Mutations in a minibinder against a MarR family regulator

The target is a MarR family DNA-binding transcriptional regulator from Actinomycetes.

Target sequence: MSNDAGRARMEADVLAAVVRMIAGAVLYSHEVAEKIGLGPSDTQFLTLLEVHGPLTPGRLADLSGLRTGTVTGVLDRLERAGYVRRERSAEDRRKVIVSRAEERIAADMGAFYGSKGAGLMELLGRYDDAELAIVADFATRLAQP

Starting binder sequence: MRKFSPEQKEIFREAYEVIDKSPSPELARLLRAIIKFAYENADDEDKKALAFELLQGYLYFFR

Modelled complex:
């Protein structure tokens, strides 16, 4: 196997596949959200809280670029649906902190990802132990910040 | 009227850094298209939300 041309082609294939995987995951998350009555801004807030941890409404406004009234509307919808909680900050009790209600999110959205997980498990079954160790190493390193 | 927050502008800066360093022309073209889409739809909160979620997804893996 040619080290130059063959390697470059394989690297390009892996990168293209990863690019497509990321797009698919994001688009599917919005499809799931739509099925349970959430819009893109609602979904964005859940993502921001996942990435940054608990945030104030002001930080959510800054990160999302949304106007104050819109932020309030998104938070009210998410809290009413049970997907976020508003609590006093441990560091400054004058501040309200918004966090994800992980149990409720998993309960309402988990089934949509269950069939994806089953398909993934079937795919993994096509690899022997040595091959799977390589896949696991790659996926683990890719998922690290 | 604010089109993009300082945090969103930082996401753009990081995306351009990935574009400049990317070995994948496909990734570079896609990131440029998402950024363009965000600018063209700066007044549409839902389209902006999607654009930034896509950018954040790519930055998570490629920054």
């Amino acid at each position: 196997m040619s080290n130059d041309a063959g390697r470059a082609r394989m690297e390009a294939d892996v990168l293209a596949a990863v690019v497509r995987m990321i797009a698919g995951a994001v688009l599917y998350s919005h499809e799931v959200a739509e099925k349970i009555g959430l819009g893109p801004s609602d979904t964005q807030f859940l993502t921001l809280l996942e990435v940054h941890g608990p945030l104030t409404p002001g930080r959510l406004a800054d990160l999302s670029g949304l106007r104050t009234g819109t932020v309030t509307g998104v938070l009210d919808r998410l809290e009413r649906a049970g997907y976020v909680r508003r609590e006093r900050s441990a560091e400054d009790r004058r501040k309200v902190i918004v966090s994800r209600a992980e149990e409720r999110i998993a309960a309402d959205m988990g089934a949509f990802y269950g069939s994806k997980g089953a398909g993934l498990m079937e795919l993994l079954g096509r690899y022997d132990d040595a091959e799977l160790a390589i896949v696991a190493d790659f996926a683990t390193r890719l998922a690290q910040p | 009227m604010r089109k993009f927050s300082p945090e969103q502008k930082e996401i753009f800066r990081e995306a351009y850094e990935v574009i400049d360093k990317s070995p994948s022309p496909e990734l570079a073209r896609l990131l440029r298209a998402i950024i363009k889409f965000a600018y063209e739809n700066a007044d549409d909160e839902d389209k902006k939300a999607l654009a930034f979620e896509l950018l954040q997804g790519y930055l998570y893996f490629f920054r």

All structures and effects on binding described here are computed predictions, not measurements.

1. Problem: Would the E45D mutant, altered in the binder's third helix, be a stronger or a weaker candidate for binding than the starting design? Solution: Much stronger, the prediction suggests. Both side chains rest against target L66, but the shorter aspartate gives up glutamate's salt bridge to target R67. These contacts do not explain the gain. E45D is kept in the parent sequence, the best design so far, on which each new mutant is built and against which it is judged.

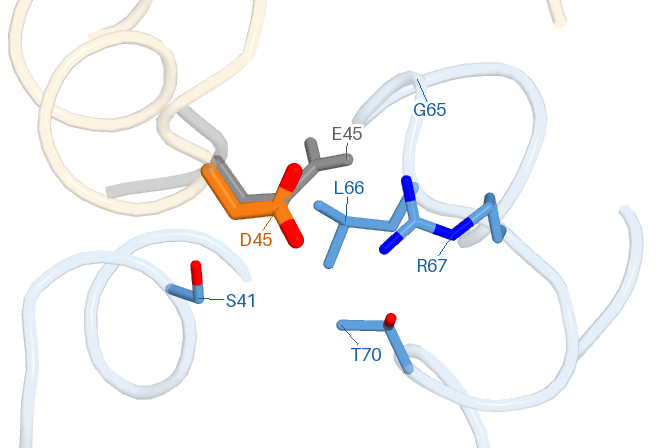
E45D is shown with target L66, R67 and T70, the old side chain in gray, the new one in orange and target residues in blue. The close-ups each come from a single predicted structure, whose polar contacts are dashed; the text goes by what most predictions agree on, which may be fewer bonds.

2. Problem: Does E53L, in helix 3, improve predicted binding to the target? Solution: No, it makes it far worse. Binder E53 hydrogen-bonds to target H30 and T47 and lies against Q44, whereas the leucine mutant cannot be placed on the target with confidence. A leucine side chain makes no hydrogen bonds, so it probably suits this polar patch poorly. The mutation is dropped.

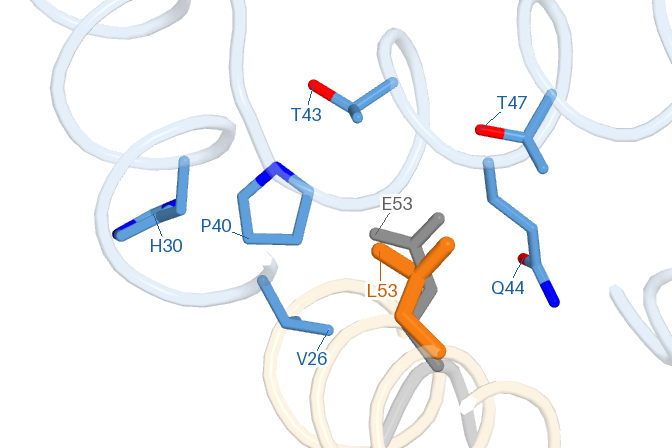
E53L is shown with target H30, Q44 and T47.

3. Problem: Is Q56M, in helix 3, expected to make the binder stick better? Solution: Yes, predicted binding improves. Binder Q56 has no consistent partner on the target, while methionine reaches target L48 and V51. Its flexible, nonpolar side chain plausibly covers a hydrophobic patch that glutamine leaves unused. Q56M joins the parent sequence.

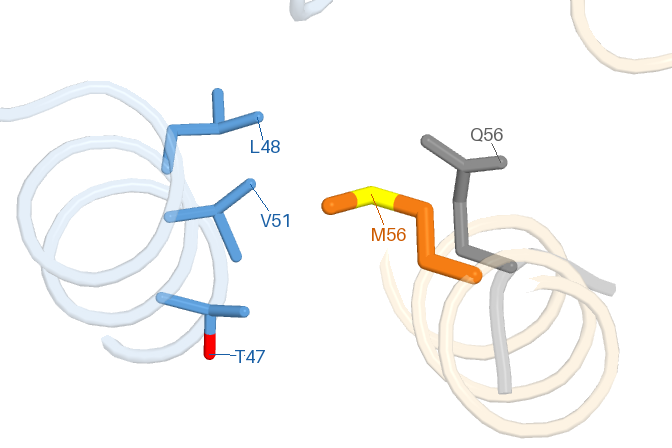
Q56M appears beside target T47, L48 and V51.

4. Problem: Does predicted binding survive F62H, near the end of helix 3, intact? Solution: No, it weakens sharply. Binder F62 only grazes target V18 and I22, and histidine keeps no lasting contact. The more polar ring may be a poor match for this hydrophobic surface, although the penalty is larger than such light contact would suggest. F62 stays.

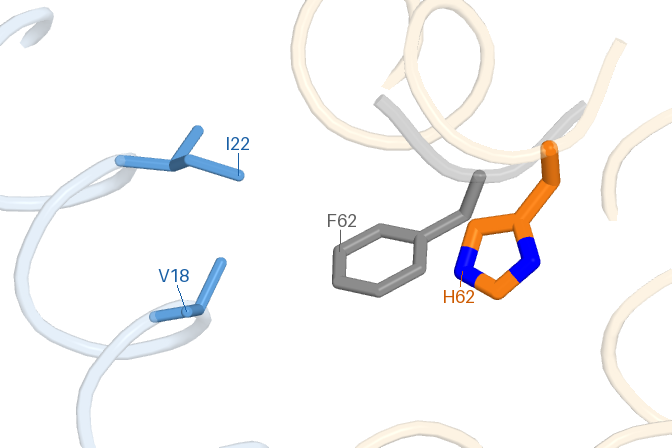
F62H is drawn with target V18 and I22.

5. Problem: Would S5L, in the loop before helix 1, give a stronger or a weaker candidate? Solution: A much weaker one, by prediction. Binder S5 hydrogen-bonds to the backbone of target D62, while leucine instead leans on target G65. Binder Q8 also gains contact with target G65, and binder D45 gains a salt bridge to target R67 and a hydrogen bond to T70. These additions apparently fail to compensate, suggesting that the serine's bond or its small size matters. S5 is retained.

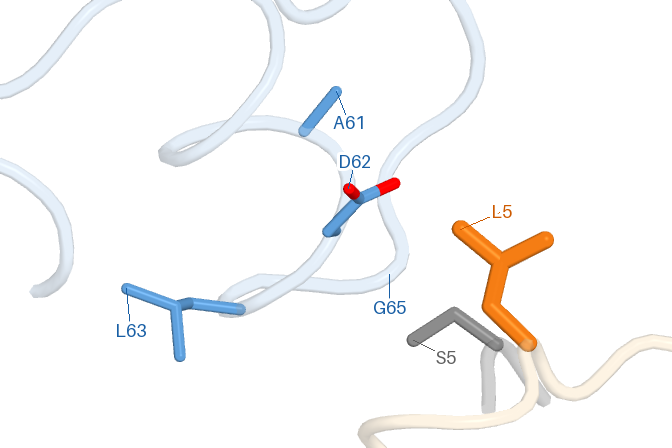
S5L is shown near target D62, L63 and G65.

6. Problem: Does L27M/F61L, in helices 2 and 3, improve modelled binding? Solution: No, it makes it worse. Binder L27 sits against target V19, but methionine only brushes target L15 and V19. Leucine at binder position 61 keeps phenylalanine's partners, target I22 and L142, while binder E53 loses its packing against target T47. A looser fit may be responsible, but neither mutation can be blamed alone. Both are discarded.

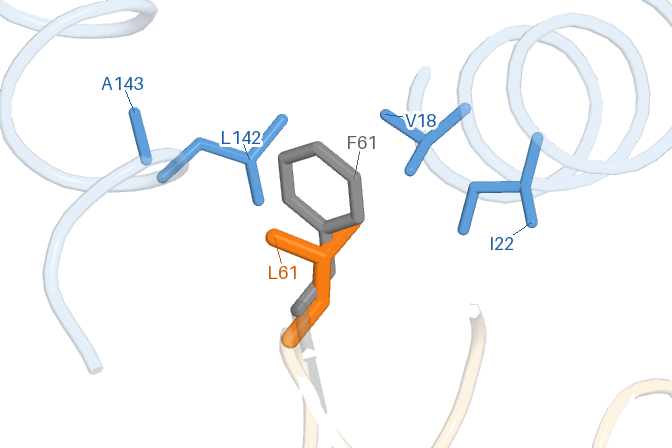
F61L appears with target V18, I22 and L142.

7. Problem: Is E7Y, in helix 1, predicted to make the binder stick better? Solution: No, it stays roughly where it was. Binder E7 forms a salt bridge with target R59 and touches D62 and L63, whereas tyrosine keeps only the L63 contact. Losing the attraction to target R59 may be offset by removing a negative charge from beside the acidic D62. The parent sequence is unchanged.

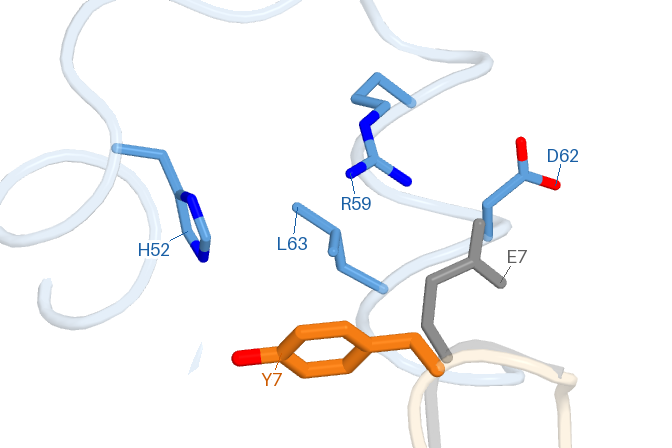
E7Y is drawn beside target R59, D62 and L63.

8. Problem: Does computed binding survive E53D, in helix 3, intact? Solution: Yes, and it improves. In the current parent sequence, E53 contacts target Q44 and T47 but hydrogen-bonds only to T47. Aspartate preserves these interactions and also bonds to target H30. The shorter side chain seems to place the same carboxylate more suitably within the polar patch. E53D is carried forward.

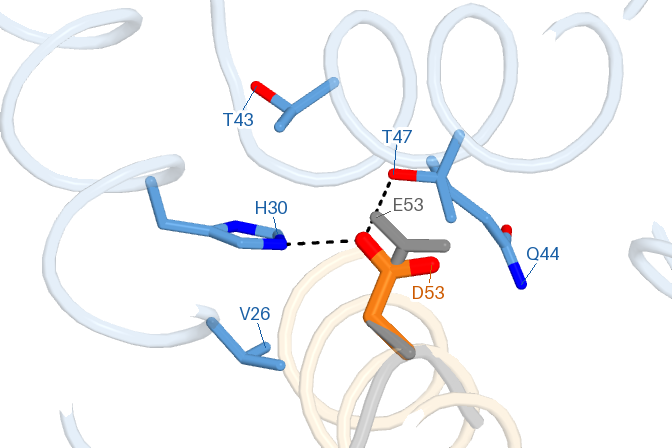
E53D is shown among target H30, Q44 and T47.

9. Problem: Would L27F/Y58R, in helices 2 and 3, be a stronger or a weaker candidate for binding? Solution: Far weaker, according to the prediction. In the parent sequence, L27 touches target V19, and binder Y58 lies against target V19 and I22 while hydrogen-bonding to the backbone of V19 and A23. The mutant has no reliably predicted arrangement on the target. A charge on this nonpolar surface or extra bulk at binder position 27 could be the cause, and the pair does not distinguish them. Neither is kept.

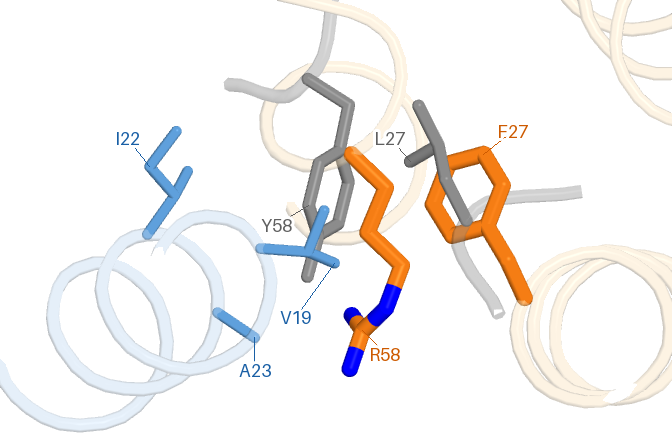
L27F/Y58R is shown with target V19, I22 and A23.

10. Problem: Does D46L, in helix 3, improve predicted binding? Solution: No, it makes it much worse. Binder D46 rests on target P40 and hydrogen-bonds to S41, and leucine retains only the P40 contact. Farther along the helix, binder M56 loses touch with target V51, and binder Y58 loses its bond to the backbone of target A23. The aspartate may therefore help seat the whole helix, and it remains in the parent sequence.

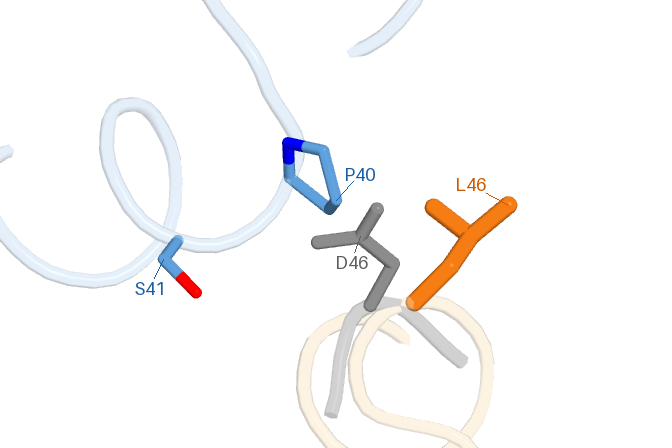
D46L appears next to target P40 and S41.

11. Problem: Is E7D, in helix 1, expected to make the binder hold the target better? Solution: No, predicted binding stays about the same. Aspartate preserves the salt bridge to target R59, the contacts with D62 and L63, and the closeness to D62's like charge. Binder Q8 gains packing against target S64. With the chemistry so similar, side-chain length seems to matter little here. E7 stays.

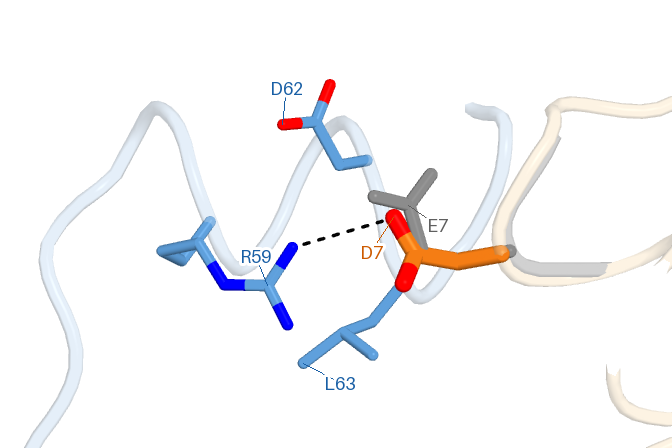
E7D is drawn with target R59, D62 and L63.

12. Problem: Does modelled binding survive A49L, in helix 3, intact? Solution: No, it weakens greatly. Binder A49 nestles against target P40 and Q44, whereas leucine merely skims target S41. Binder D46 and D53 lose their hydrogen bonds to target S41 and T47, respectively, and binder S24 parts from target L15. Leucine is probably too large for the space and shifts the binder. The mutation is rejected.

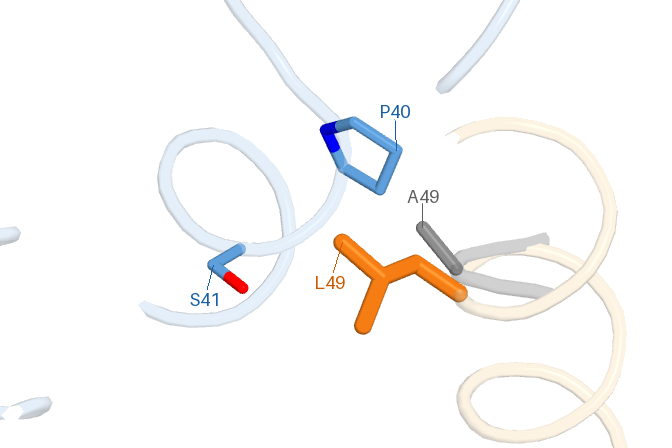
A49L is shown with target P40 and S41, the old binder laid onto the new pose.

13. Problem: Would S24I/Y60R, in the loop before helix 2 and in helix 3, be a stronger or a weaker candidate? Solution: Stronger, the prediction suggests. Binder I24 contacts target L15 as serine does, but offers a nonpolar surface. Binder Y60 only grazes target A143 and P145, while arginine lies against target V51. New packing also appears between binder D53 and target H30, binder L54 and target L27, and binder F61 and target V18. The fit seems closer overall, though neither mutation can be credited alone. Both enter the parent sequence.

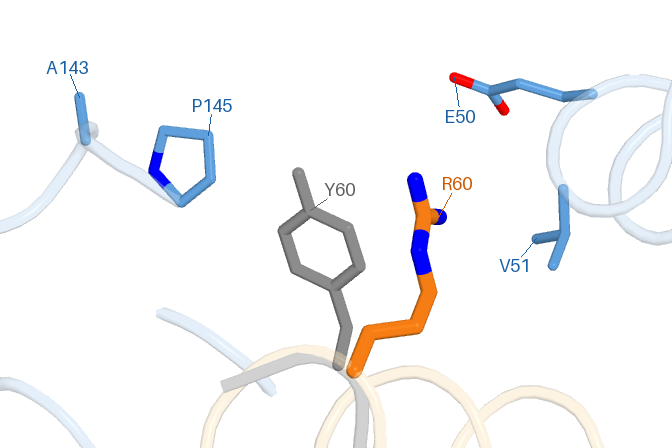
Y60R appears with target E50, V51, A143 and P145.

14. Problem: Does Y58F, in helix 3, improve computed binding? Solution: No, it is roughly neutral. Removing the hydroxyl removes the hydrogen bonds to the backbone of target V19 and A23, but the ring still covers target V19, I22 and A23. This suggests that the ring's packing matters more than those bonds. Y58 is retained.

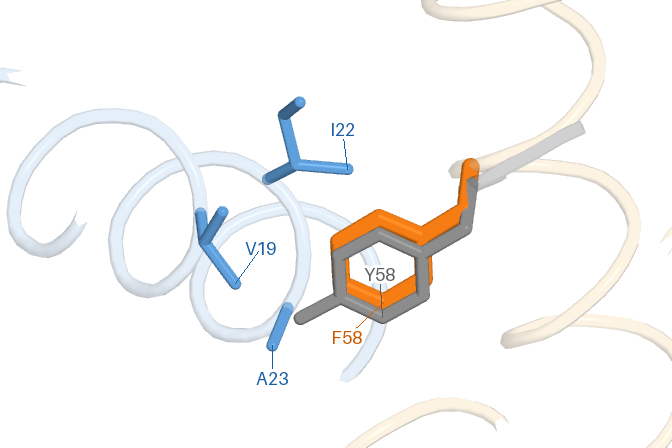
Y58F is drawn against target V19, I22 and A23.

15. Problem: Is Y16E, in helix 1, expected to make the binder stick better? Solution: No, predicted binding stays roughly where it was. Neither tyrosine nor glutamate makes a persistent contact with the target, which probably explains why so large a chemical change is tolerated. The parent sequence keeps Y16.

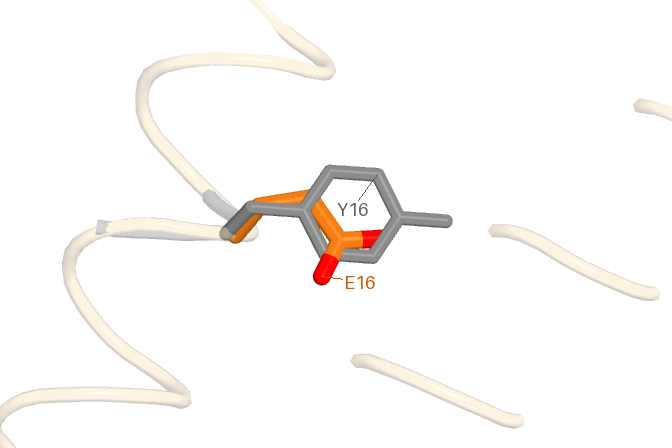
Y16E is shown with no target residue close enough to be drawn.

16. Problem: Does predicted binding survive D53S, in helix 3, intact? Solution: No, it weakens severely. Binder D53 hydrogen-bonds to target H30 and T47 and fits against both, as well as Q44. Serine keeps only the bond to target H30, and a new contact between binder F62 and target V19 does not make up the difference. Polarity alone seems insufficient without a carboxylate's reach or charge. D53 stays.

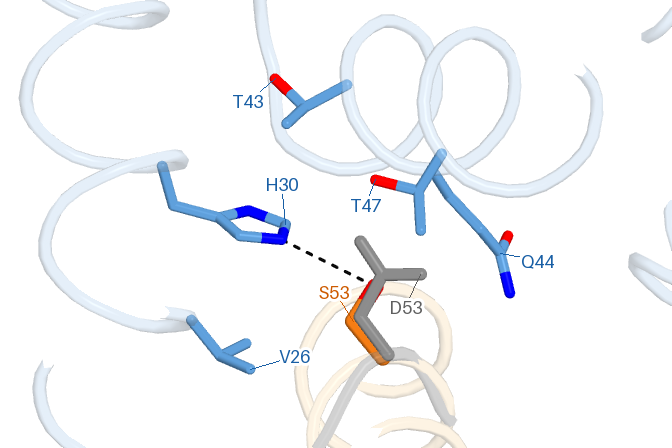
D53S is shown with target H30, Q44 and T47.

The best design overall is mutant 13, which carries S24I/E45D/E53D/Q56M/Y60R. It is predicted to bind far better than the starting design, and its interface is modelled with confidence.

Final binder sequence: MRKFSPEQKEIFREAYEVIDKSPIPELARLLRAIIKFAYENADDDDKKALAFDLLMGYLRFFR

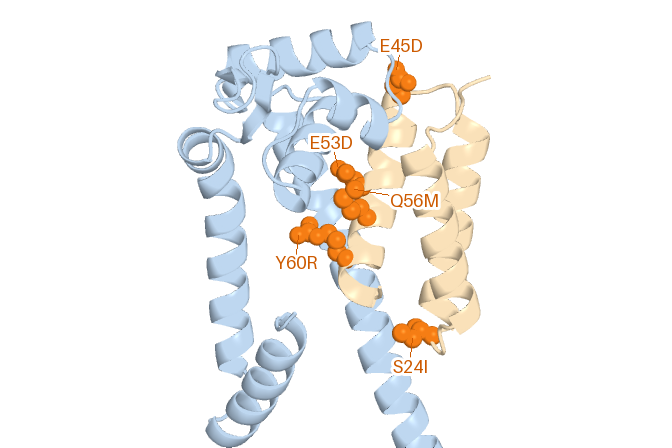
The whole final complex is shown with the target in pale blue, the binder in pale orange and the side chains that differ from the start as orange spheres.

Against this target, the predictions favor an interface carried mainly by binder helix 3, beginning with short side chains. Aspartate is preferred at binder position 53, facing target H30 and T47, and at position 46, facing target S41. It also beats glutamate at 45, for reasons the contacts leave unclear. Binder position 49 does best as a small alanine against target P40 and Q44.

Farther along, the predictions favor nonpolar packing: binder M56 against target L48 and V51, tyrosine or phenylalanine at 58 over target V19, I22 and A23, and binder F62 beside target I22. Binder I24 with R60 is supported only as a pair, as is keeping L27 with F61. Near the binder's N-terminus, serine is favored at 5, where it bonds to the target backbone, while positions 7 and 16 tolerate the changes tried. The mutations predicted to be worth avoiding are leucine at binder positions 5, 46, 49 or 53, serine at 53, histidine at 62, and the pairs L27M/F61L and L27F/Y58R.